# Side-chain changes in an antibody Fv modelled against a Streptomyces carrier domain-containing protein

The target is a carrier domain-containing protein from Streptomyces.

Target sequence: MDAEREARIAEVAVKARPLWAEHRDSGVLQEFLKEIGCDSVDAVMVTRQVVKCSLGEAQEMFLTAPCRATELAAHNALMDALERSQGAT

Starting Fv, with each chain numbered sequentially: VH: EVQLVESGGGLVQPGGSLRLSCAASGFTLDKYYIHWVRQAPGKGLEWVAKILPEYGLKYYADSVKGRFTISADTSKNTAYLQMNSLRAEDTAVYYCSRSEFGPYSSILKYWGQGTLVTVSS VL: DIQMTQSPSSLSASVGDRVTITCRASQDIGDNLAWYQQKPGKAPKLLIYSADTLQSGVPSRFSGSRSGTDFTLTISSLQPEDFATYYCQQTINAPPSTFGQGTKVEIK

Modelled complex:
Amino acid sequence: MDAEREARIAEVAVKARPLWAEHRDSGVLQEFLKEIGCDSVDAVMVTRQVVKCSLGEAQEMFLTAPCRATELAAHNALMDALERSQGAT
Amino acid sequence: EVQLVESGGGLVQPGGSLRLSCAASGFTLDKYYIHWVRQAPGKGLEWVAKILPEYGLKYYADSVKGRFTISADTSKNTAYLQMNSLRAEDTAVYYCSRSEFGPYSSILKYWGQGTLVTVSS
Amino acid sequence: DIQMTQSPSSLSASVGDRVTITCRASQDIGDNLAWYQQKPGKAPKLLIYSADTLQSGVPSRFSGSRSGTDFTLTISSLQPEDFATYYCQQTINAPPSTFGQGTKVEIK
């Protein structure tokens, strides 16, 4: 992870931390991150820092948020494709 | 009452395939993780895979990635484990189990009675 | 992966004895640890979750505790029905979920 991305994640986390503290709601947090334009990687990394959870937990919170239905569909399509290619010999 | 019933176990040769089923009753499986956990004869428990059917999220142990596929059919209230390229070390009793969604997603309160898979020449 | 190491691998004890089983996590998992009991030919049964919370219906002679990455299951007064194998499991929500190798408790 380069220094520019790391700095951006830290800056967004500062803004997101009060929102998480007030609401403790994944949907609210993910909506905020989407509204300010975080990509999937930035949103997951900010979620991990703010919520103080594992990377897997952060990804689950991101993918299961109502505002991220498109990203969930893309993730599942990719995972399905990878399963097909791993099964092909 | 929550019940899980595994089926589909049997004897298969190395390199073969087998599909296990986990039929759920007393709840709709959509919003719960369904896990597969296996136990080789005389050995300990090994987590294999889990699925959260409502969201299609799937996870696998490294030992089975690329060979096993977990799935669910919510209309039949049933989860499946498709096992391909079977090896002798896959011989085990396979249990399905249910956990909650979220922070307690690995706590396995409900278990089936298991189905035996034997991989042998 | 988070590795869980149980000790001892087996033990023999008399009815009424205090039995202690330990489980060590390879990294910090907080209180995210469960204990299971398994009798021969049966599925595992959840005893304790969150390191020290007793599952409903489990006798009070069972207890759990944590010190750092070391976790302990204690049976305060062993009963004949406690002959079983015990497993710890890390329950942090990150794959893979892993179990200790088990501790077999035999009644003398």
């Amino acid at each position: 992870m380069d220094a520019e991305r790391e700095a951006r994640i830290a800056e967004v986390a500062v803004k997101a931390r009060p929102l998480w503290a007030e609401h403790r709601d994944s949907g609210v947090l993910q909506e905020f991150l989407k509204e300010i334009g975080c990509d999937s990687v930035d949103a997951v990394m900010v979620t991990r820092q703010v919520v103080k959870c594992s990377l897997g937990e952060a990804q689950e919170m991101f993918l299961t948020a109502p505002c991220r239905a498109t990203e969930l569909a893309a993730h599942n399509a990719l995972m399905d494709a990878l399963e097909r290619s791993q099964g092909a010999t | 009452e929550v019940q899980l019933v595994e089926s589909g176990g049997g004897l298969v040769q190395p390199g073969g395939s087998l599909r296990l089923s986990c039929a759920a009753s007393g709840f709709t499986l959509d919003k719960y993780y369904i896990h597969w956990v296996r136990q080789a004869p005389g050995k300990g428990l090994e987590w294999v895979a889990k699925i959260l059917p409502e969201y299609g999220l799937k996870y696998y142990a490294d030992s089975v990635k690329g060979r096993f596929t977990i799935s669910a059919d919510t209309s039949k209230n049933t989860a499946y484990l498709q096992m391909n390229s079977l090896r002798a070390e896959d011989t085990a009793v396979y249990y399905c189990s249910r956990s909650e969604f979220g922070p307690y997603s690995s706590i396995l309160k409900y278990w089936g009675q298991g189905t035996l898979v034997t991989v042998s020449s | 992966d988070i590795q869980m190491t149980q000790s001892p691998s087996s033990l023999s004890a008399s009815v009424g004895d205090r039995v202690t089983i330990t489980c060590r996590a390879s990294q910090d998992i907080g209180d995210n640890l469960a204990w299971y009991q398994q009798k021969p030919g049966k599925a595992p049964k959840l005893l304790i979750y969150s390191a020290d919370t007793l599952q409903s219906g489990v006798p009070s002679r069972f207890s759990g505790s944590r010190s750092g990455t070391d976790f302990t299951l204690t049976i305060s007064s062993l009963q004949p029905e406690d002959f079983a194998t015990y497993y710890c499991q890390q329950t942090i929500n990150a794959p893979p979920s892993t179990f200790g190798q088990g501790t077999k408790v035999e009644i003398k």

All structures and binding outcomes described here are computed predictions, and none comes from an assay.

## 1. Light-chain N93R

Light-chain N93, in CDR-L3, hydrogen-bonds to target E60. Once N93R is introduced, the predicted interaction weakens. Despite a charge that complements glutamate, the arginine finds no stable partner, perhaps because it is too long for this spacing. The starting design remains the reference.

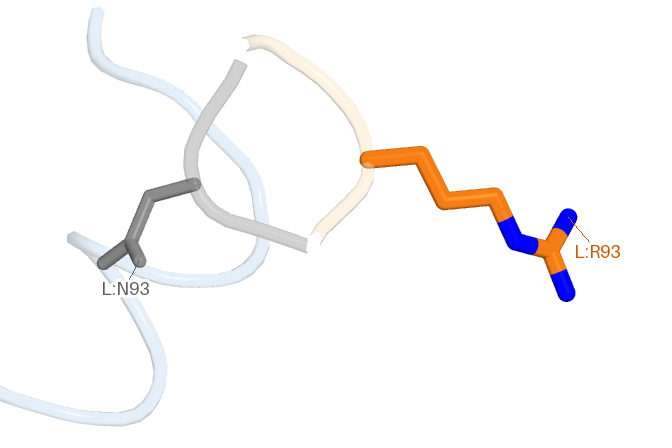
Light-chain N93R with the old binder overlaid on the new pose, old side chain gray and new orange; target residues, blue in other close-ups, are too distant to draw. Dashes in these pictures mark polar contacts in a single prediction; the discussion ignores those that don't recur across predictions.

## 2. Heavy-chain F101W

Heavy-chain F101, in CDR-H3, only grazes target E60. Consider F101W, which is predicted to worsen binding sharply. The complex no longer adopts a reliable pose, so contacts cannot be assigned. The larger indole ring may not fit here, and the change is dropped.

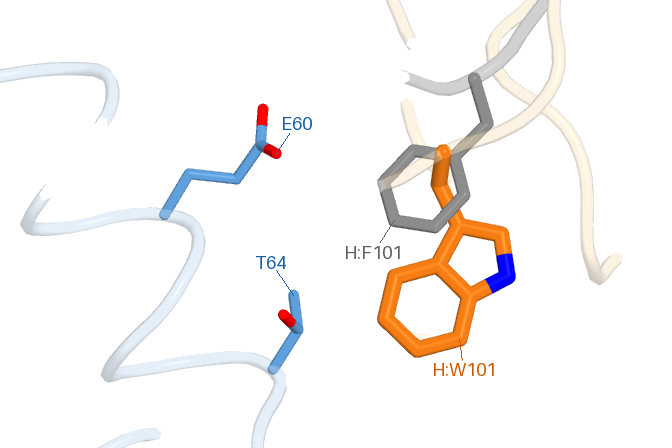
Heavy-chain F101W with target E60 and T64.

## 3. Heavy-chain K58R

Heavy-chain K58, in CDR-H2, forms salt bridges with target D80 and E83. With K58R, predicted binding comes out ahead of the reference. Arginine retains these bridges and also packs against E83. Its broad, flat guanidinium group probably spans the neighboring carboxylates better than lysine's amine. This candidate becomes the reference.

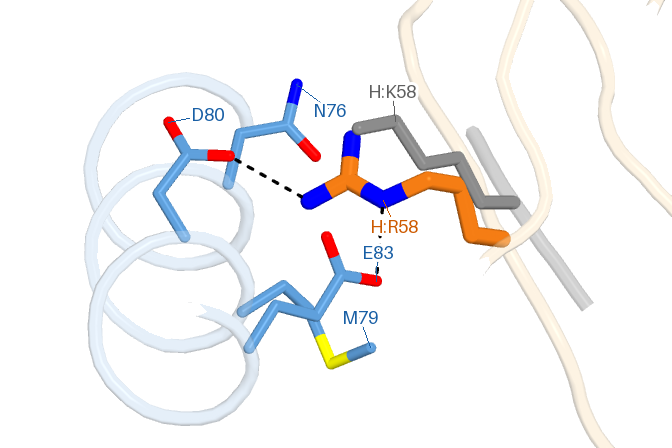
Heavy-chain K58R with target N76, M79, D80 and E83.

## 4. Heavy-chain R58S

Heavy-chain R58 now pairs with target D80 and E83 and rests against the latter. Checked in silico, R58S looks like a major downgrade. No dependable pose emerges. Serine has neither the charge nor the reach of arginine, which suggests that the salt bridges help anchor the complex. R58 stays.

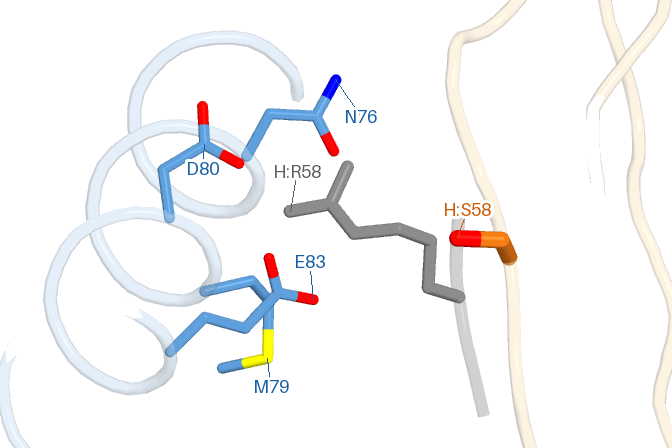
Heavy-chain R58S with target N76, M79, D80 and E83.

## 5. Light-chain I92E

Light-chain I92, in CDR-L3, makes only marginal contact with target S54. The binder with I92E is expected to bind more avidly than the reference. Glutamate forms a salt bridge with target R48 and a hydrogen bond to the L55 backbone, while its own backbone bonds with those of L55 and G56.

The pose also shifts. Heavy-chain K50 and Y59 engage target E60, and heavy-chain L57 moves from target L63 to H75, while heavy-chain F101 and light-chain N93 lose their packing on target E60 and E57, respectively. The gain may reflect both the charge pair and this reseating. I92E joins the reference.

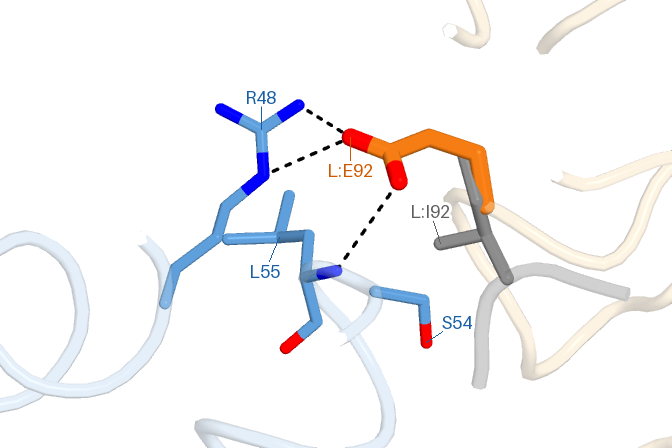
Light-chain I92E with target R48, S54 and L55, the old binder overlaid on the new pose.

## 6. Light-chain G30Y

Light-chain G30, in CDR-L1, has no persistent contact with the target. Once G30Y is introduced, the modelled interaction remains essentially as strong as before. The ring lies against target R48, but this contact apparently adds little, and the reference keeps glycine.

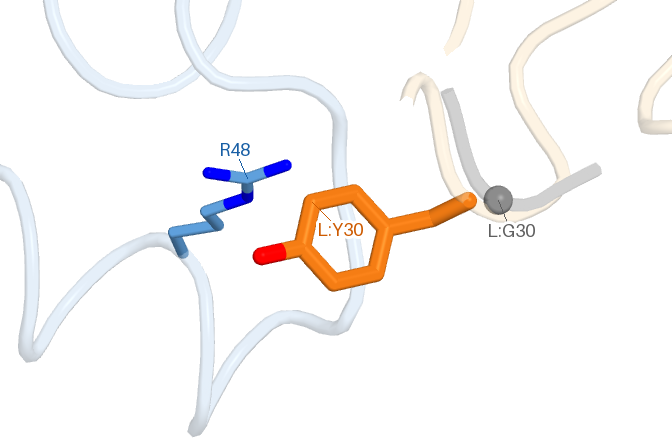
Light-chain G30Y with target R48.

## 7. Light-chain E92Y

Light-chain E92 pairs with target R48 and hydrogen-bonds to the backbone at L55 and G56. Consider E92Y, which tends to worsen predicted binding. Tyrosine packs against R48 and hydrogen-bonds to it, but the salt bridge and backbone bonds disappear, as does light-chain N32 packing on target S54. A neutral ring seems a poor substitute for the carboxylate, so E92 stays.

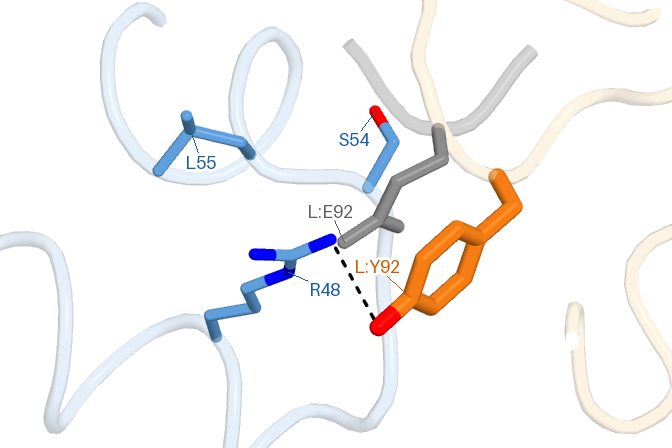
Light-chain E92Y with target R48, S54 and L55.

## 8. Heavy-chain L57D

Heavy-chain L57, in CDR-H2, packs against target H75. The L57D candidate is predicted to fall far behind the reference. Aspartate merely brushes target L63, T64, L72, H75 and N76. Heavy-chain Y33 and Y59 lose their contacts with target E60, and heavy-chain Y60 leaves target L82. Placing a charge in this partly hydrophobic patch is probably costly, and leucine is kept.

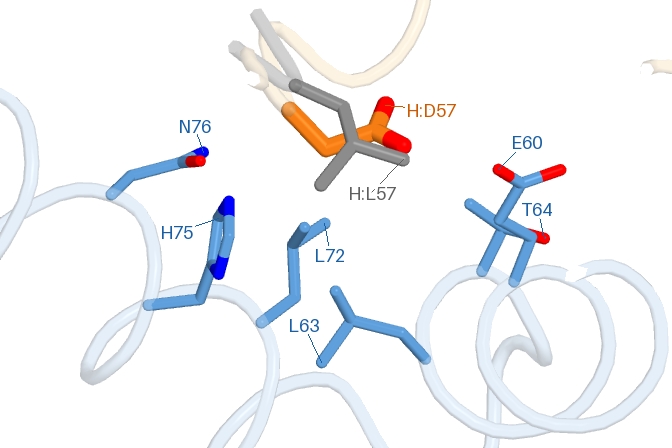
Heavy-chain L57D with target E60, L63, T64, L72, H75 and N76.

## 9. Heavy-chain R58N

In the current pose, heavy-chain R58 bridges target D80 and E83, packs on M79 and makes a backbone hydrogen bond to H75. In silico, R58N looks like a severe downgrade. Asparagine holds no lasting contact, and neighboring heavy-chain L57 and Y59 release target H75. Polarity without length or charge appears insufficient, and the change is discarded.

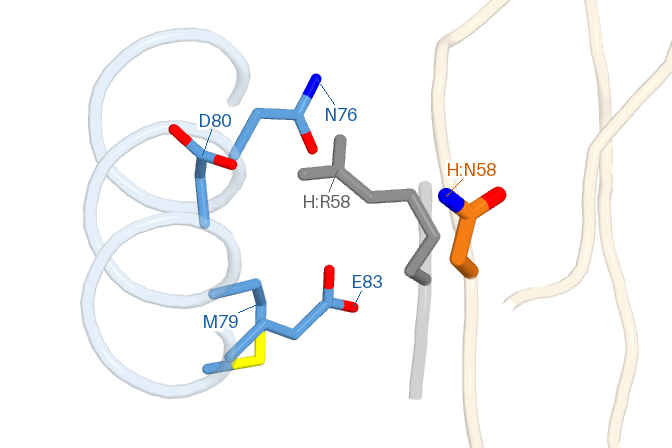
Heavy-chain R58N with target N76, M79, D80 and E83.

## 10. Heavy-chain Y55I

Heavy-chain Y55, in CDR-H2, lies against target T64 and L72 and makes a backbone hydrogen bond to N76. The binder with Y55I is predicted to bind less avidly than the reference. Isoleucine keeps the same partners, so the contacts do not explain the loss. Tyrosine is retained.

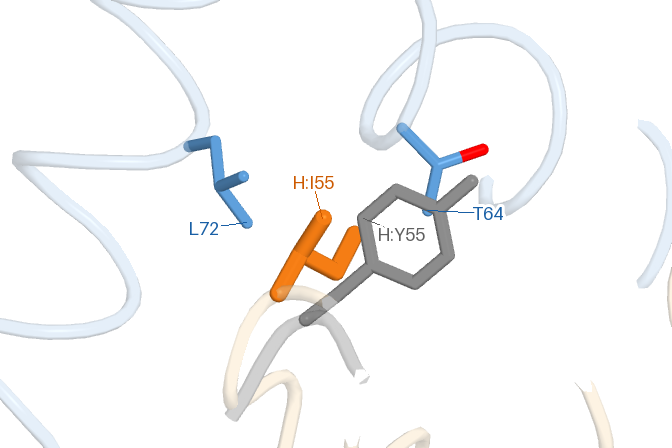
Heavy-chain Y55I with target T64 and L72.

## 11. Heavy-chain Y104T

Heavy-chain Y104, in CDR-H3, makes a backbone hydrogen bond to target E57. Once Y104T is introduced, the computed interaction is little altered. Threonine scarcely reaches E57, but heavy-chain S106 takes up a backbone bond to it, and heavy-chain P103 and L57 gain packing on target V51 and E60, respectively. These adjustments may compensate. The reference is unchanged.

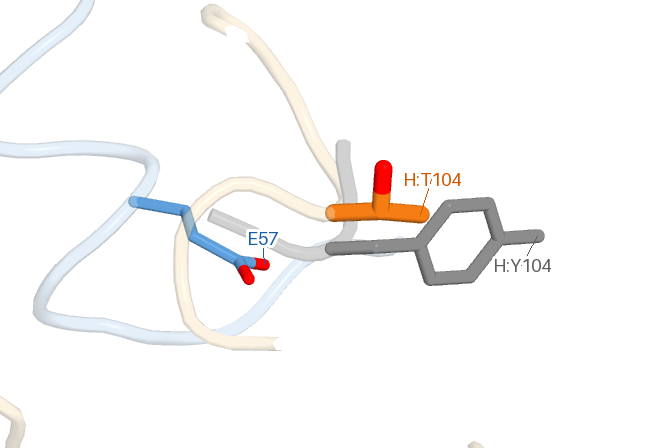
Heavy-chain Y104T with target E57.

## 12. Heavy-chain S105T

Heavy-chain S105, in CDR-H3, also makes a backbone hydrogen bond to target E57. Consider S105T, which leaves predicted binding about where it was. Threonine touches E57 only lightly, heavy-chain K50 and Y59 disengage from target E60, and heavy-chain F101 leaves target T64. These contacts may contribute little. The change is not adopted.

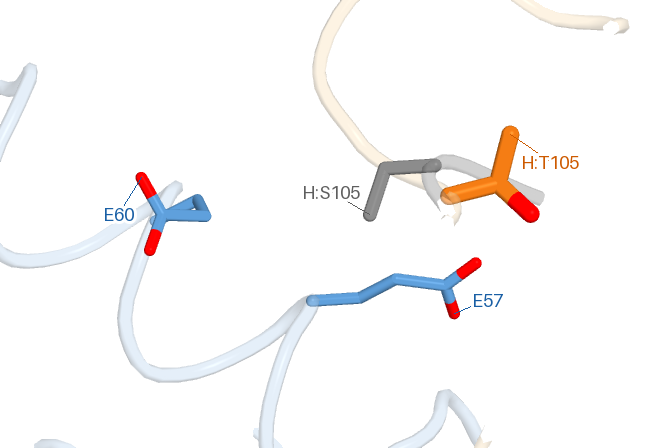
Heavy-chain S105T with target E57 and E60.

## 13. Heavy-chain L57P

Heavy-chain L57 rests on target H75. If L57P is modelled, it comes out far behind the reference. Proline packs against target L63, L72 and H75, yet heavy-chain Y60 loses its packing on target L82 and E83. The constrained backbone may distort CDR-H2, so nonpolar character alone seems inadequate. L57 stays.

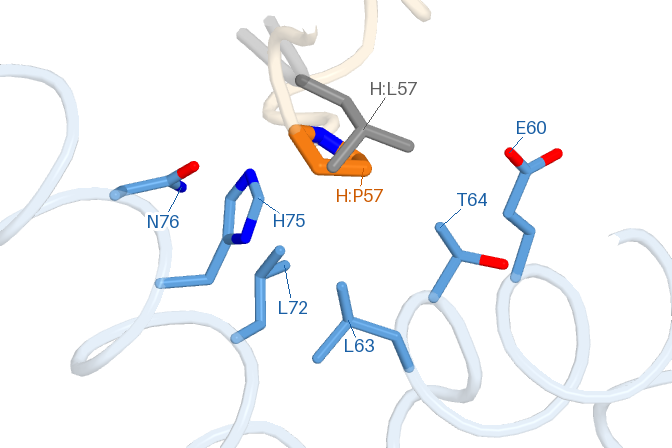
Heavy-chain L57P with target E60, L63, T64, L72, H75 and N76.

## 14. Heavy-chain G102Y

Heavy-chain G102, in CDR-H3, has only slight contact with target E57. Checked in silico, G102Y looks neutral. The ring settles against target V51, E57 and M61, and heavy-chain F101 regains packing on target E60. The cost of restricting a flexible glycine may offset the added contact. Glycine is kept.

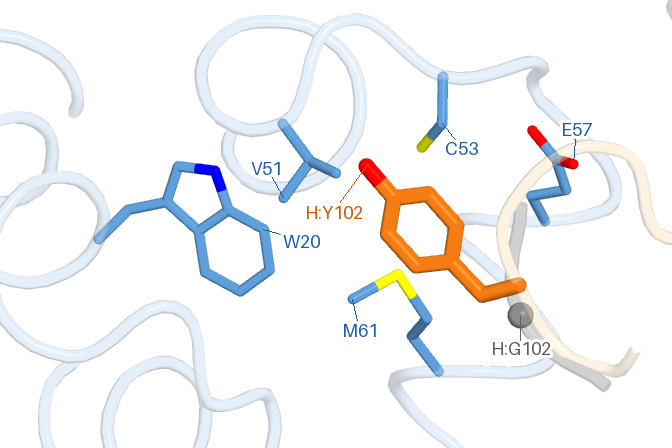
Heavy-chain G102Y with target W20, V51, C53, E57 and M61.

## 15. Heavy-chain R58A

Heavy-chain R58 engages target H75, M79, D80 and E83. The binder with R58A is expected to bind far less avidly than the reference. Alanine maintains none of these contacts. Heavy-chain F101 and G102 gain contacts with target E60, while heavy-chain K50 and Y59 lose theirs. As with serine and asparagine, the missing long cationic side chain is the likely cause. R58 is retained.

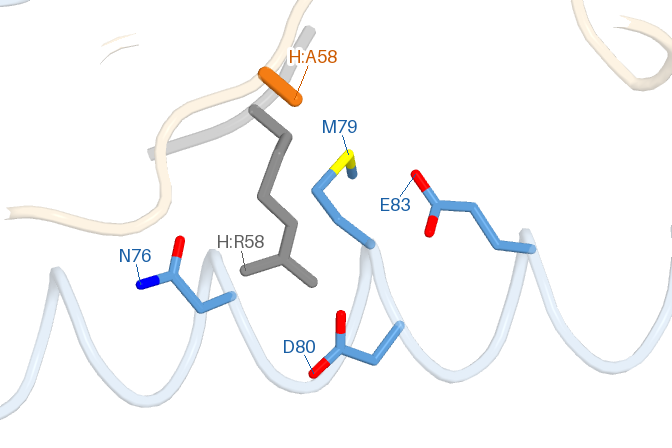
Heavy-chain R58A with target N76, M79, D80 and E83.

## 16. Heavy-chain S105N

Heavy-chain S105 contacts target E57 through a backbone hydrogen bond. Once S105N is introduced, the predicted interaction strengthens greatly. Asparagine hydrogen-bonds to target E60 and the G56 backbone and packs against E57. Its amide, which both donates and accepts hydrogen bonds, probably reaches partners that the shorter serine and threonine cannot.

Heavy-chain F101 and G102 replace K50 and Y59 as partners of target E60. Light-chain N93 gains packing on target L55, while light-chain T91 loses a backbone bond to target S54. This candidate becomes the reference.

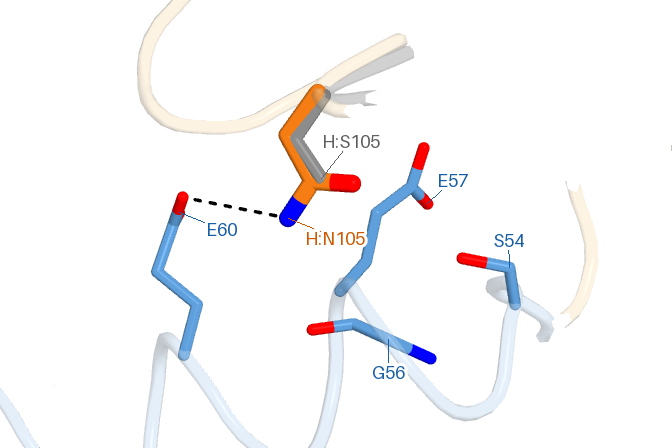
Heavy-chain S105N with target S54, G56, E57 and E60.

## 17. Light-chain E92L

Light-chain E92 pairs with target R48, packs on S54 and L55, and bonds to the backbone at L55 and G56. Consider E92L, which is predicted to worsen binding. Leucine preserves the S54 packing and backbone-to-backbone bonds but loses the salt bridge and the side-chain bond to L55. Together with the isoleucine and tyrosine results, this points to the carboxylate as the useful feature. E92 stays.

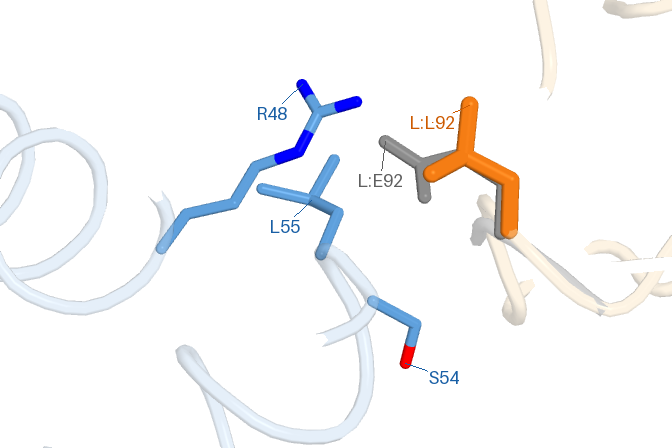
Light-chain E92L with target R48, S54 and L55.

## 18. Heavy-chain F101K

Heavy-chain F101 now packs against target E60 and T64. In the prediction, F101K comes out roughly level with the reference. Lysine only skims E60 and forms no salt bridge. The ring thus seems dispensable, and the earlier tryptophan result may reflect excess bulk. The change is not adopted.

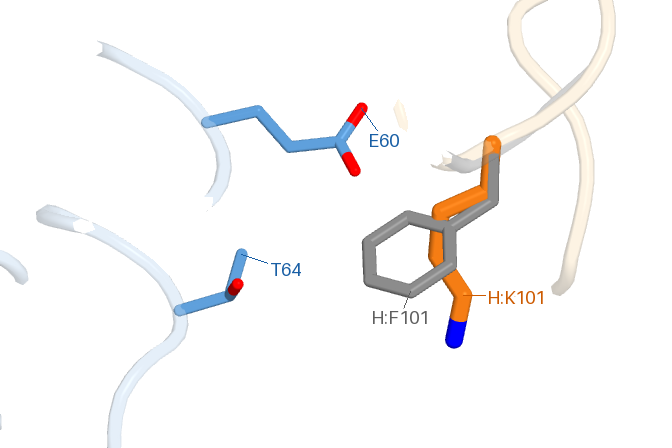
Heavy-chain F101K with target E60 and T64.

## Final design and target preferences

The best design is the candidate from section 16, carrying heavy-chain K58R and S105N and light-chain I92E. Its predicted binding is far better than that of the starting Fv, and its interface is modelled with confidence.

Final sequence: VH: EVQLVESGGGLVQPGGSLRLSCAASGFTLDKYYIHWVRQAPGKGLEWVAKILPEYGLRYYADSVKGRFTISADTSKNTAYLQMNSLRAEDTAVYYCSRSEFGPYNSILKYWGQGTLVTVSS VL: DIQMTQSPSSLSASVGDRVTITCRASQDIGDNLAWYQQKPGKAPKLLIYSADTLQSGVPSRFSGSRSGTDFTLTISSLQPEDFATYYCQQTENAPPSTFGQGTKVEIK

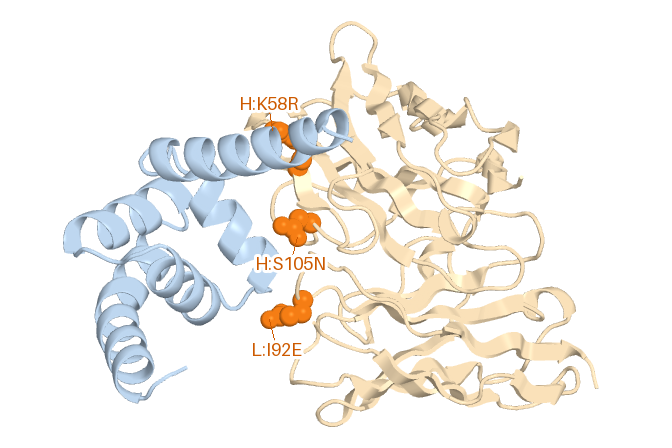
The final complex, with the target pale blue, the binder pale orange and side chains that differ from the start as orange spheres.

The predictions favor three polar anchors: arginine at heavy-chain 58 for target D80 and E83, glutamate at light-chain 92 for target R48 and the L55 backbone, and asparagine at heavy-chain 105 for target G56, E57 and E60. They also favor heavy-chain Y55 and L57 against the patch formed by target T64, L72 and H75. Heavy-chain Y33 bonds to target E60, and heavy-chain framework residues Y60, K65, R67, T69 and N84 cover the target helix from M79 to Q86, although no candidate tests these positions.

Extra aromatic contact at light-chain 30 or heavy-chain 102 brings no predicted benefit. The predictions disfavor short neutral residues at heavy-chain 58, aspartate or proline at heavy-chain 57, isoleucine at heavy-chain 55, tryptophan at heavy-chain 101, uncharged residues at light-chain 92 and arginine at light-chain 93.